# Minibinder mutations against a phospholipase A2-like protein

The target is mouse Group XIIB secretory phospholipase A2-like protein.

Target sequence: QSDPSPKEEESYSDWGLRQLRGSFESVNSYVDSFMELLGGKNGVCQYRCRYGKAPMPRPGYKAQEPNGCSSYFLGIKVPGSMDLGIPAMTKCCNQLDVCYDTCGANKYRCDAKFRWCLHSICSDLKRTLGFVSNVEAACDSLADTVFNTVWTLGCRPFMNSQRAACICAEEEKEEL

Starting binder sequence: GMSKEEKASEKIKKIIEKEIKKLEKIIKKAKEDPNLSPKEKEEIKALALFIIIFNMIIHKFVSQ

The two are predicted to dock like this:
Amino acid sequence: QSDPSPKEEESYSDWGLRQLRGSFESVNSYVDSFMELLGGKNGVCQYRCRYGKAPMPRPGYKAQEPNGCSSYFLGIKVPGSMDLGIPAMTKCCNQLDVCYDTCGANKYRCDAKFRWCLHSICSDLKRTLGFVSNVEAACDSLADTVFNTVWTLGCRPFMNSQRAACICAEEEKEEL
Amino acid sequence: GMSKEEKASEKIKKIIEKEIKKLEKIIKKAKEDPNLSPKEKEEIKALALFIIIFNMIIHKFVSQ
């Protein structure tokens, strides 16, 4: 049941955004700095064997269980309580992980599905929590920033996943 | 030695970790603030969790 008067309905939503505006802008700022230093490559990110041959799925390959949006790295662990965020976000990250782990996948199609998934979360959050449209727009902007990071910098993790999931039969003979 | 790219990745990971800790503090402060309505507390928590999760996604890709 709504308690605030109609004249102050916007202030509840605006108040929440004001408290967190710095954090929205901080993500954009550090991503821009990171992109200037590391991003901007225009090459095609597709896993191929030598001489342009297509790879084949590795026999017996077992994909790792998707870990949602959590990050595991040697010596660095993100708190597990943050991995219990909104289940829809976990699903988006799992879908991206599975897509990257599919031999022969097209990375840019994987990333496009991920972008669409993130925007759907912002729309669902507005419907579920009653956010006004200016909060949804900020969420959409942040989702696009995350998508741009994945699009621009995700080639190495994509290639690592593809290399694990694929085999180049002729090349493996030569390495022995 | 660490390449220029590896040094930048480590710096960004540190920034992301600091941002996540700041957001956790915002959630704790909102939870304990007697001047905030229950609706305001839920909005701050939801937005902060969103930002945390997006930081975690970026951290995941930087950590490769």

All structures and outcomes here are computed predictions, not experimental measurements.

## Round 1

The binder changes E to K at position 43 and F to A at position 54, both in helix 2. E43 rests on target F131, and F54 on target M89, L142, A143 and V146. Would this variant be preferred over the starting design for engaging the target?

Prediction: No, the starting design is expected to bind better and remains the current lead. The variant has no reliable modelled pose. Losing a large ring may leave a hydrophobic gap in this particular sequence, but neither mutation is tested alone.

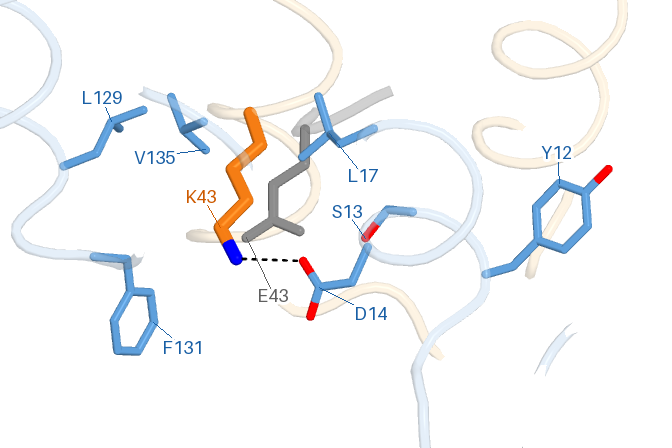
E to K at position 43 near target Y12, L129 and F131, with the old side chain gray, the new one orange and target residues blue. Only one of the repeated predictions is pictured each time, with dashes for its possible hydrogen bonds; a bond that most other predictions lack is treated as absent in the text.

## Round 2

Helix 2 takes E to K at position 43 and M to Q at position 56. The old residues touch target F131 and S70, respectively. Is this a help, a hindrance, or neither for binding?

Prediction: Neither, really, so the current lead stays. In a shifted pose, binder K43 meets target Y12 and L129, while Q56 hydrogen-bonds to the backbone of target Y72 and F73. Contacts lost elsewhere may offset these gains.

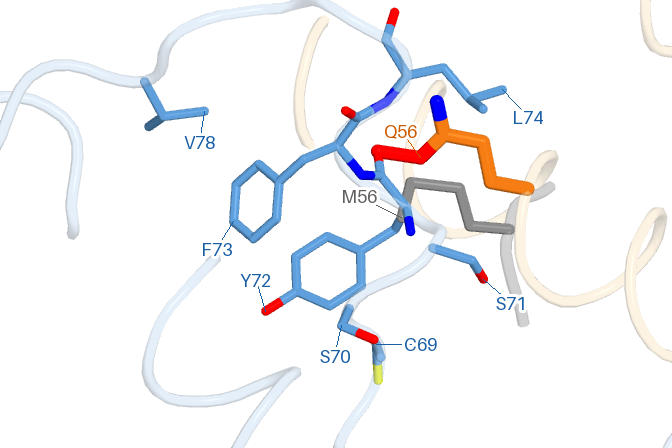
M to Q at position 56, with target S70, Y72, F73 and L74.

## Round 3

This variant combines S to K at position 9, E to K at 43, F to A at 54 and M to Q at 56. S9, in helix 1, grazes target F34. The others touch target F131, the patch around L142, and S70, respectively. How does the set rate for binding?

Prediction: Very harmful, most likely, and it is dropped. No dependable complex emerges, so contacts cannot show which mutation is responsible.

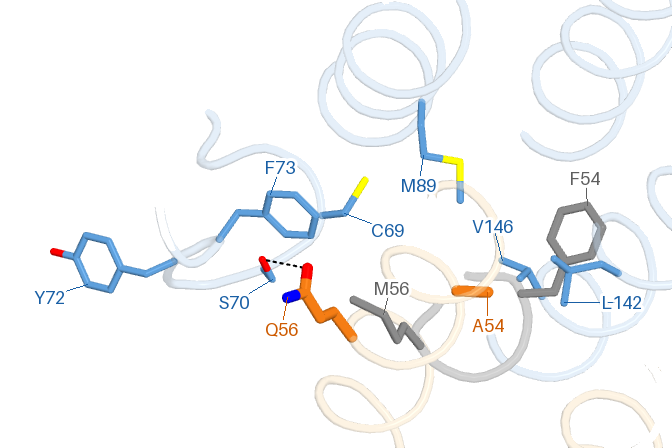
M to Q at position 56 and F to A at 54, with target S70, M89 and L142.

## Round 4

Helix 2 changes L to Q at position 47 and I to S at position 58. L47 lies against target L20, and I58 against target Y30 and T149. Does the variant lose affinity?

Prediction: Yes, much of the predicted affinity is lost, and the current lead stands. The binder cannot be placed with confidence. Both mutations put polar groups where hydrocarbon met the target, and burying such groups without hydrogen-bond partners is probably costly.

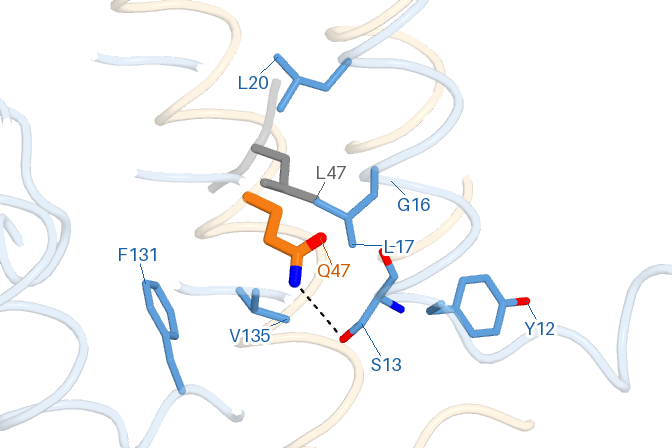
L to Q at position 47, with target L20, F131 and V135.

## Round 5

The mutations are E to W at position 43 and I to M at position 57. Binder E43 touches target F131, while I57, further along helix 2, meets target C69, C93, F114 and V146. How does the variant bind compared with the current lead?

Prediction: It is modelled to bind more tightly, and both mutations carry forward. The pose shifts, and W43 spreads over target residues including L125, L129, V132 and V135, hydrogen-bonding to the G130 backbone. M57 keeps the old partners except V146. The broad indole ring plausibly buries more hydrophobic surface, though its contribution cannot be separated from methionine's.

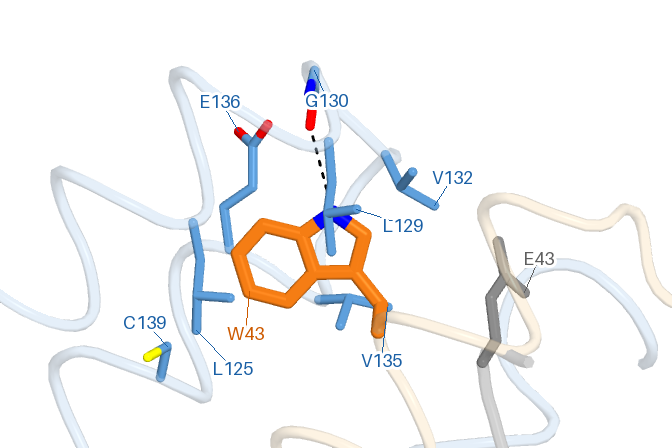
E to W at position 43, with target L125, L129, G130 and V135.

## Round 6

Next come E to Y at position 19 and F to A at position 54. E19, in helix 1, hydrogen-bonds to target S26, and F54 now sits against target V27, T145, V146 and T149. Could the pair boost binding?

Prediction: No, it likely reduces binding sharply and is discarded. The variant's placement is uncertain. Changing a polar contact while removing bulk may be more than this design tolerates.

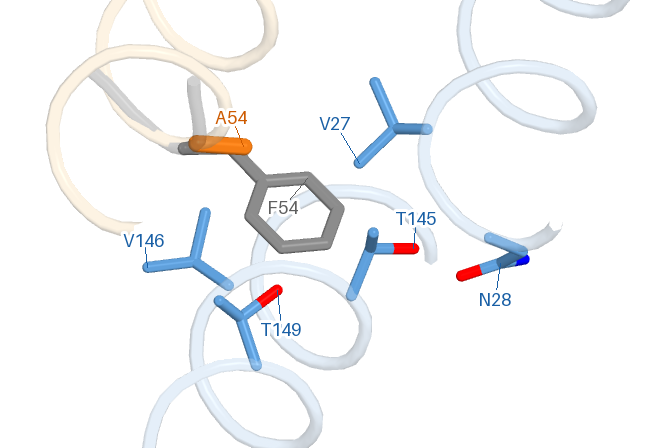
F to A at position 54, with target V27, T145, V146 and T149.

## Round 7

The loop between the binder's helices changes N to D at position 35, which has no lasting target contact. Would this variant be preferred over the current lead?

Prediction: No, neither is expected to bind better, and N35 stays. The pose shifts, but D35 also remains clear of the target, which may explain why the added charge matters little.

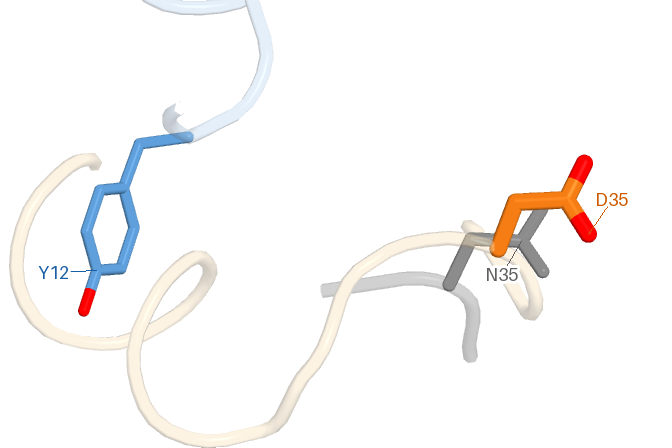
N to D at position 35, with target Y12.

## Round 8

Helix 2 takes F to I at position 50 and H to W at position 59. F50 nestles among target residues including M89, I121, C122, C139 and L142, whereas H59 has no regular partner. Is this a help, a hindrance, or neither?

Prediction: Probably a hindrance, so the current lead is kept. I50 reaches only target I121, L125 and C139. W59 finds target F73, G75, I76 and the Y72 backbone, but this may not make up for a less completely filled pocket at position 50.

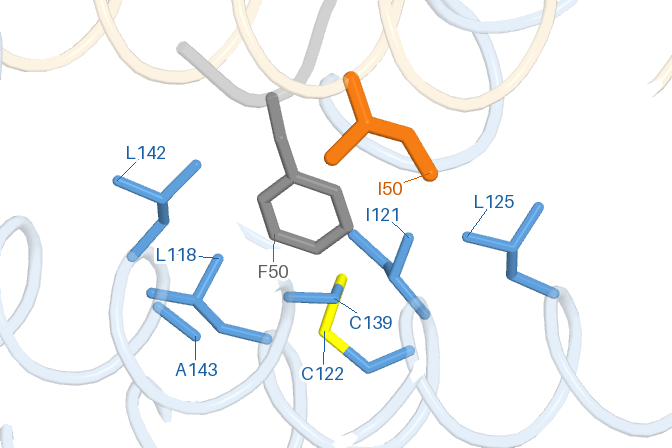
F to I at position 50, with target I121, L125, C139 and L142.

## Round 9

The binder changes I to V at position 20 and E to W at position 40. I20, in helix 1, has no consistent contact, and E40, in helix 2, brushes target S13 and V132. How does this modification rate?

Prediction: Neutral, most likely, and it is not retained. V20 touches target I76, while W40 meets target K7, S13, L17, V132 and V135. The shifted binder gives up other contacts, including I51 with target L20, so gains and losses may cancel.

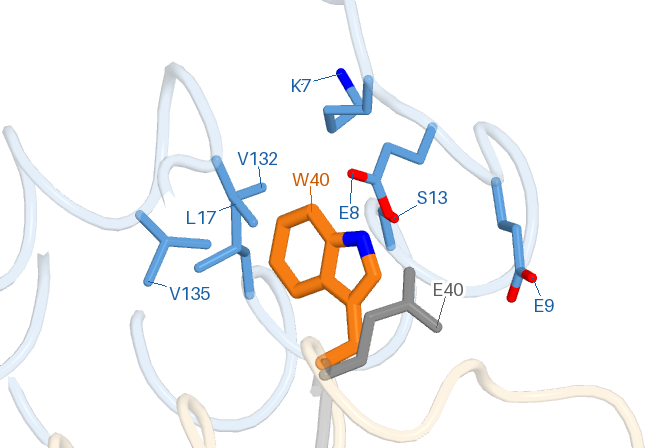
E to W at position 40, with target S13, L17, V132 and V135.

## Round 10

This round changes I to M at position 20, K to L at 39, W to F at 43 and I to L at 44. I20 lacks a steady partner. In helix 2, K39 touches target L129 and V132, W43 covers the surrounding patch, and I44 skims target L20. Does the variant lose affinity?

Prediction: Yes, a large loss is predicted, and the set is dropped. With no trustworthy pose, the cause is unclear. Hydrophobic replacements alone evidently do not ensure a fit.

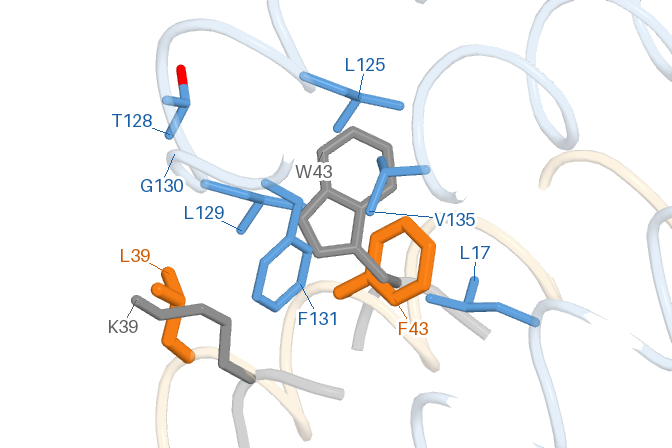
W to F at position 43 and K to L at 39, with target L125, L129 and F131.

## Round 11

The mutations are S to K at position 9 and Q to R at position 64. S9 lightly touches target F34, and Q64, the binder's last residue, rests on target P157. How does binding compare with the current lead?

Prediction: It is modelled as weaker, so neither mutation is kept. R64 forms salt bridges with target D97 and D101, while K9 meets target L37 and approaches the positive R156. Repulsion in this pose, or lost packing on target L125 and L129, may outweigh the salt bridges.

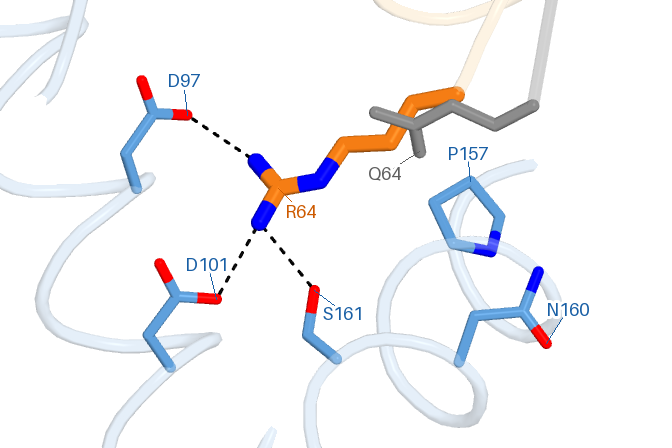
Q to R at position 64, with target D97, D101 and P157.

## Round 12

Helix 2 changes W to K at position 43 and F to A at position 54. W43 covers the target patch around L129 and V135, and F54 contacts target V27, T145, V146 and T149. Could this boost binding?

Prediction: Yes, it likely boosts binding greatly, and the variant becomes the current lead. K43 lies along target L129 and F131, and A54 touches target L142. Shedding bulk may let the helix reseat, as binder L47 gains target F131 and I51 gains target S23. Only M57 distinguishes this sequence from the losing variant of round 1, so the pair's value appears to depend on the rest of the binder.

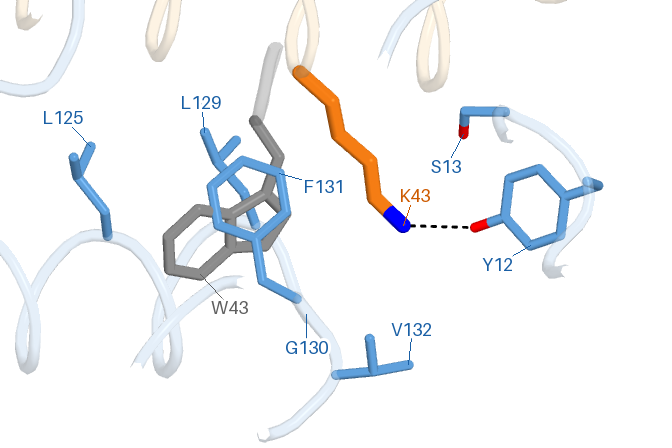
W to K at position 43, with target L125, L129 and F131.

## Round 13

The binder takes S to K at position 9, I to V at 12, I to E at 15 and P to K at 34. In helix 1, S9 grazes target F34, I12 touches target Y30 and F34, and I15 touches Y30. The loop's P34 has no stable contact. Would this variant be preferred?

Prediction: No, the current lead is expected to bind far better and stays. No convincing pose is found. Trimming position 12 and charging position 15 may spoil packing on the target's aromatic rings, though no mutation is isolated.

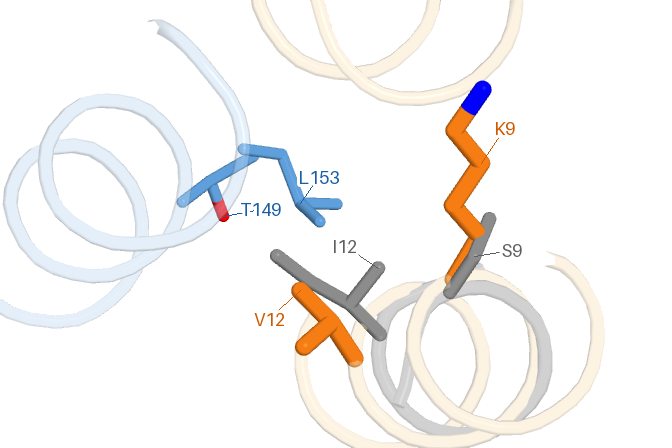
I to V at position 12 and S to K at 9, with target T149 and L153 and the old binder overlaid on the new pose.

## Round 14

The only mutation is K to E at position 43, where lysine lies against target L129 and F131. Is it a help, a hindrance, or neither?

Prediction: A major hindrance to modelled binding, so K43 stays. E43 touches target F131 and V135, while binder I12 and I15 lose target Y30. Lysine's longer hydrocarbon stem may suit this patch better than a carboxylate does. No salt bridge explains the preference.

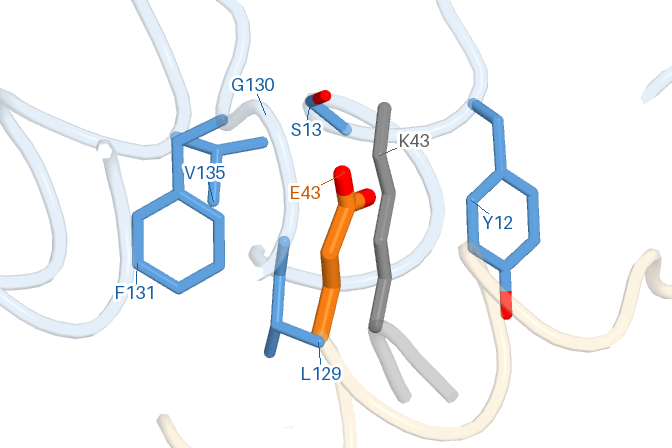
K to E at position 43, with target L129, F131 and V135.

## Round 15

Helix 1 changes I to L at position 15, which leans on target Y30. How does this rate for binding?

Prediction: Beneficial, most likely, and L15 joins the current lead. It still touches Y30, while binder I12 gains target V31 and M57 gains target C69, with some other contacts lost. Leucine branches further from the backbone and favors helices more than isoleucine does, which may improve the fit.

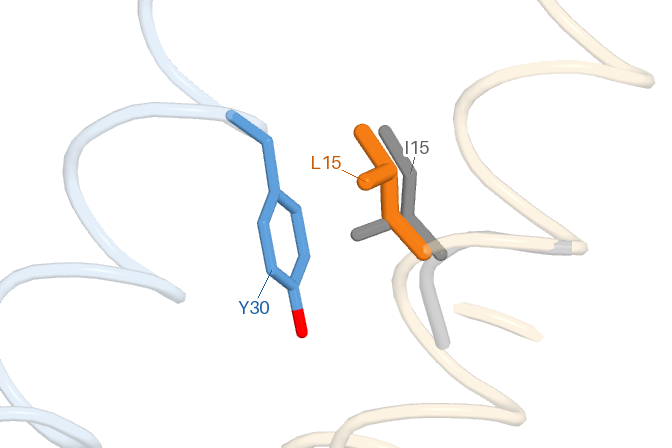
I to L at position 15, with target Y30.

## Round 16

This variant has E to N at position 19, E to W at 42, F to I at 50 and M to Y at 56. E19 hydrogen-bonds to target S23. In helix 2, E42 touches target L129, F50 fills the target pocket around I121, and M56 meets target C69, S70 and V78. Is affinity lost?

Prediction: Yes, predicted affinity falls steeply, and the current lead holds. The pose is unresolved. As in round 8, losing the F50 ring is a plausible cause, but other mutations accompany it both times.

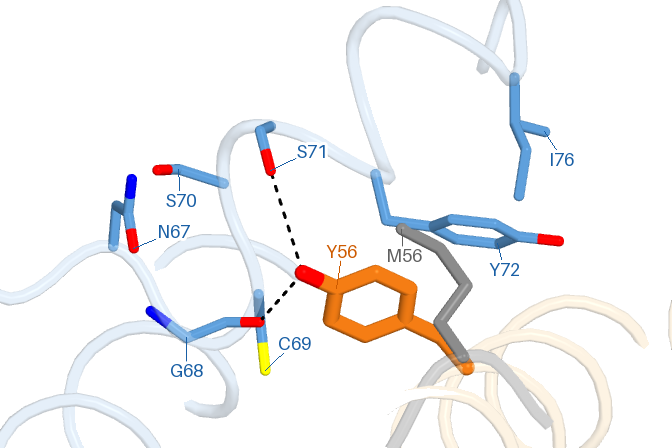
M to Y at position 56, with target C69, S70 and Y72.

## Round 17

The binder changes S to K at position 9, N to D at 35, K to I at 45 and M to I at 57. S9 brushes target F34, N35 hydrogen-bonds to target Y12, K45 in helix 2 has no steady partner, and M57 meets target C69, C93 and F114. How does binding compare with the current lead?

Prediction: It is computed to be slightly tighter, and all four mutations carry forward. K9 rests on target F34, I57 trades target F114 for V146, and D35 and I45 make no lasting contact. Small packing adjustments may explain the gain. In this sequence, K43 and A54 evidently do not need M57.

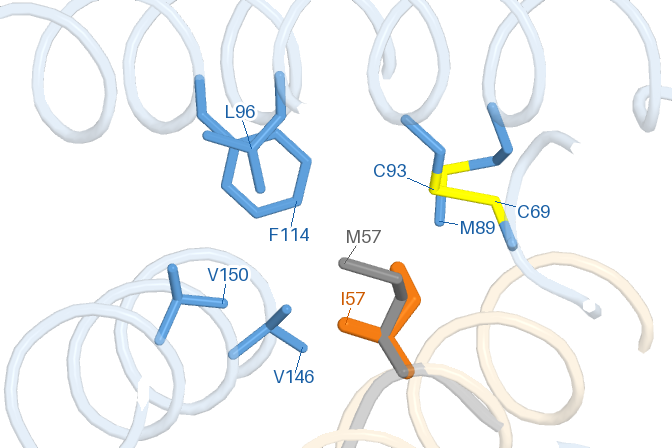
M to I at position 57, with target C69, C93, F114 and V146.

## Round 18

Helix 1 takes E to K at position 17 and E to I at position 24. E17 just reaches target I76, and E24 skims target K77 and P79. Could this boost binding?

Prediction: No, binding likely stays level, and the current lead is unchanged. K17 has no persistent partner, and I24 only grazes the same target loop. Both positions seem too peripheral to matter much.

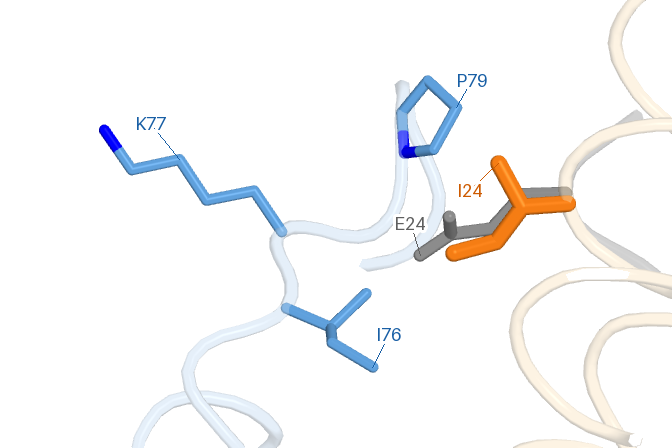
E to I at position 24, with target I76, K77 and P79.

## Round 19

Helix 2 changes L to E at position 47 and M to K at position 56. L47 contacts target L20, F131 and V135, and M56 contacts target S70, F73 and V78. Would this variant be preferred?

Prediction: No, the current lead is expected to bind better and is retained. E47 stays against target L20 and F131 but loses V135, while K56 turns to target Y72 and hydrogen-bonds to its backbone. Placing charges at these largely nonpolar sites probably costs more than that bond returns.

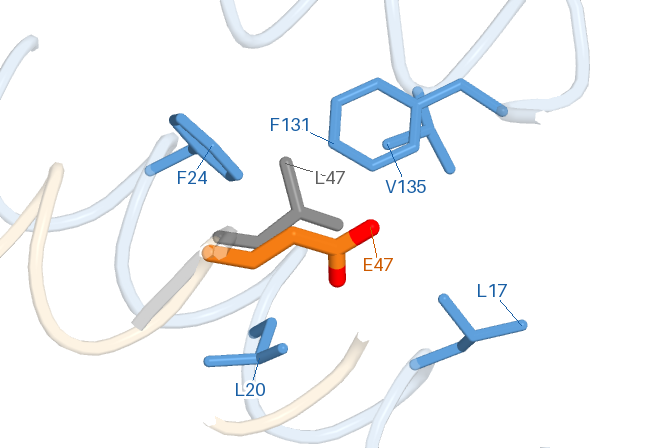
L to E at position 47, with target L20, F131 and V135.

## The best design

The round 17 design is the overall best, with far better predicted binding than the start. It carries S to K at position 9, I to L at 15, N to D at 35, E to K at 43, K to I at 45 and F to A at 54.

Final sequence: GMSKEEKAKEKIKKLIEKEIKKLEKIIKKAKEDPDLSPKEKEKIIALALFIIIANMIIHKFVSQ

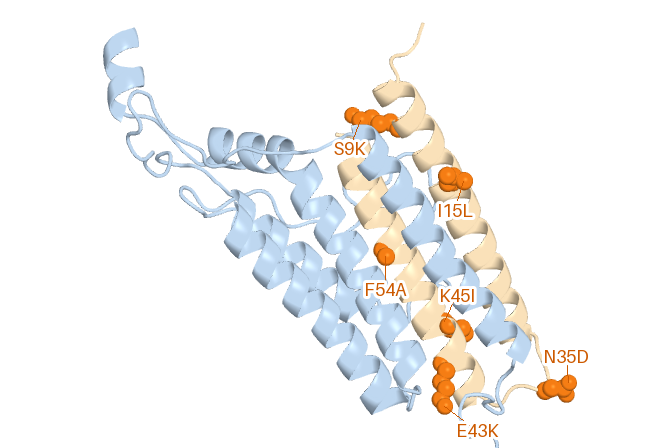
The final complex, with the target pale blue, the binder pale orange and side chains that differ from the start as orange spheres.

## What this target wants from a binder

The predictions favor a mostly hydrophobic face on helix 2. Binder L47 covers target L20, F131 and V135, and aromatic F50 fills the pocket around target M89, I121 and L142. Isoleucine or methionine at 57 meets target C69 and C93, while I58 meets target V146 and T149. Lysine is strongly favored over glutamate at 43 when compared alongside A54. That small alanine appears in the best design but also in several losing ones, so it depends on context.

On helix 1, the predictions favor nonpolar residues at 12 and 15 against target Y30, with leucine ahead of isoleucine at 15. Binder E19 hydrogen-bonds to target S23. Binder I53 and F61 add packing, N55 hydrogen-bonds to target Y30, and K60 pairs with target D97, although these four are never varied.

The predictions disfavor variants that put polar or charged residues at 15, 47 or 58, or replace the ring at 50, though all of this evidence comes from combined mutations. Extra contacts at the rim, as at 40, 59 and 64, do not ensure better predicted binding.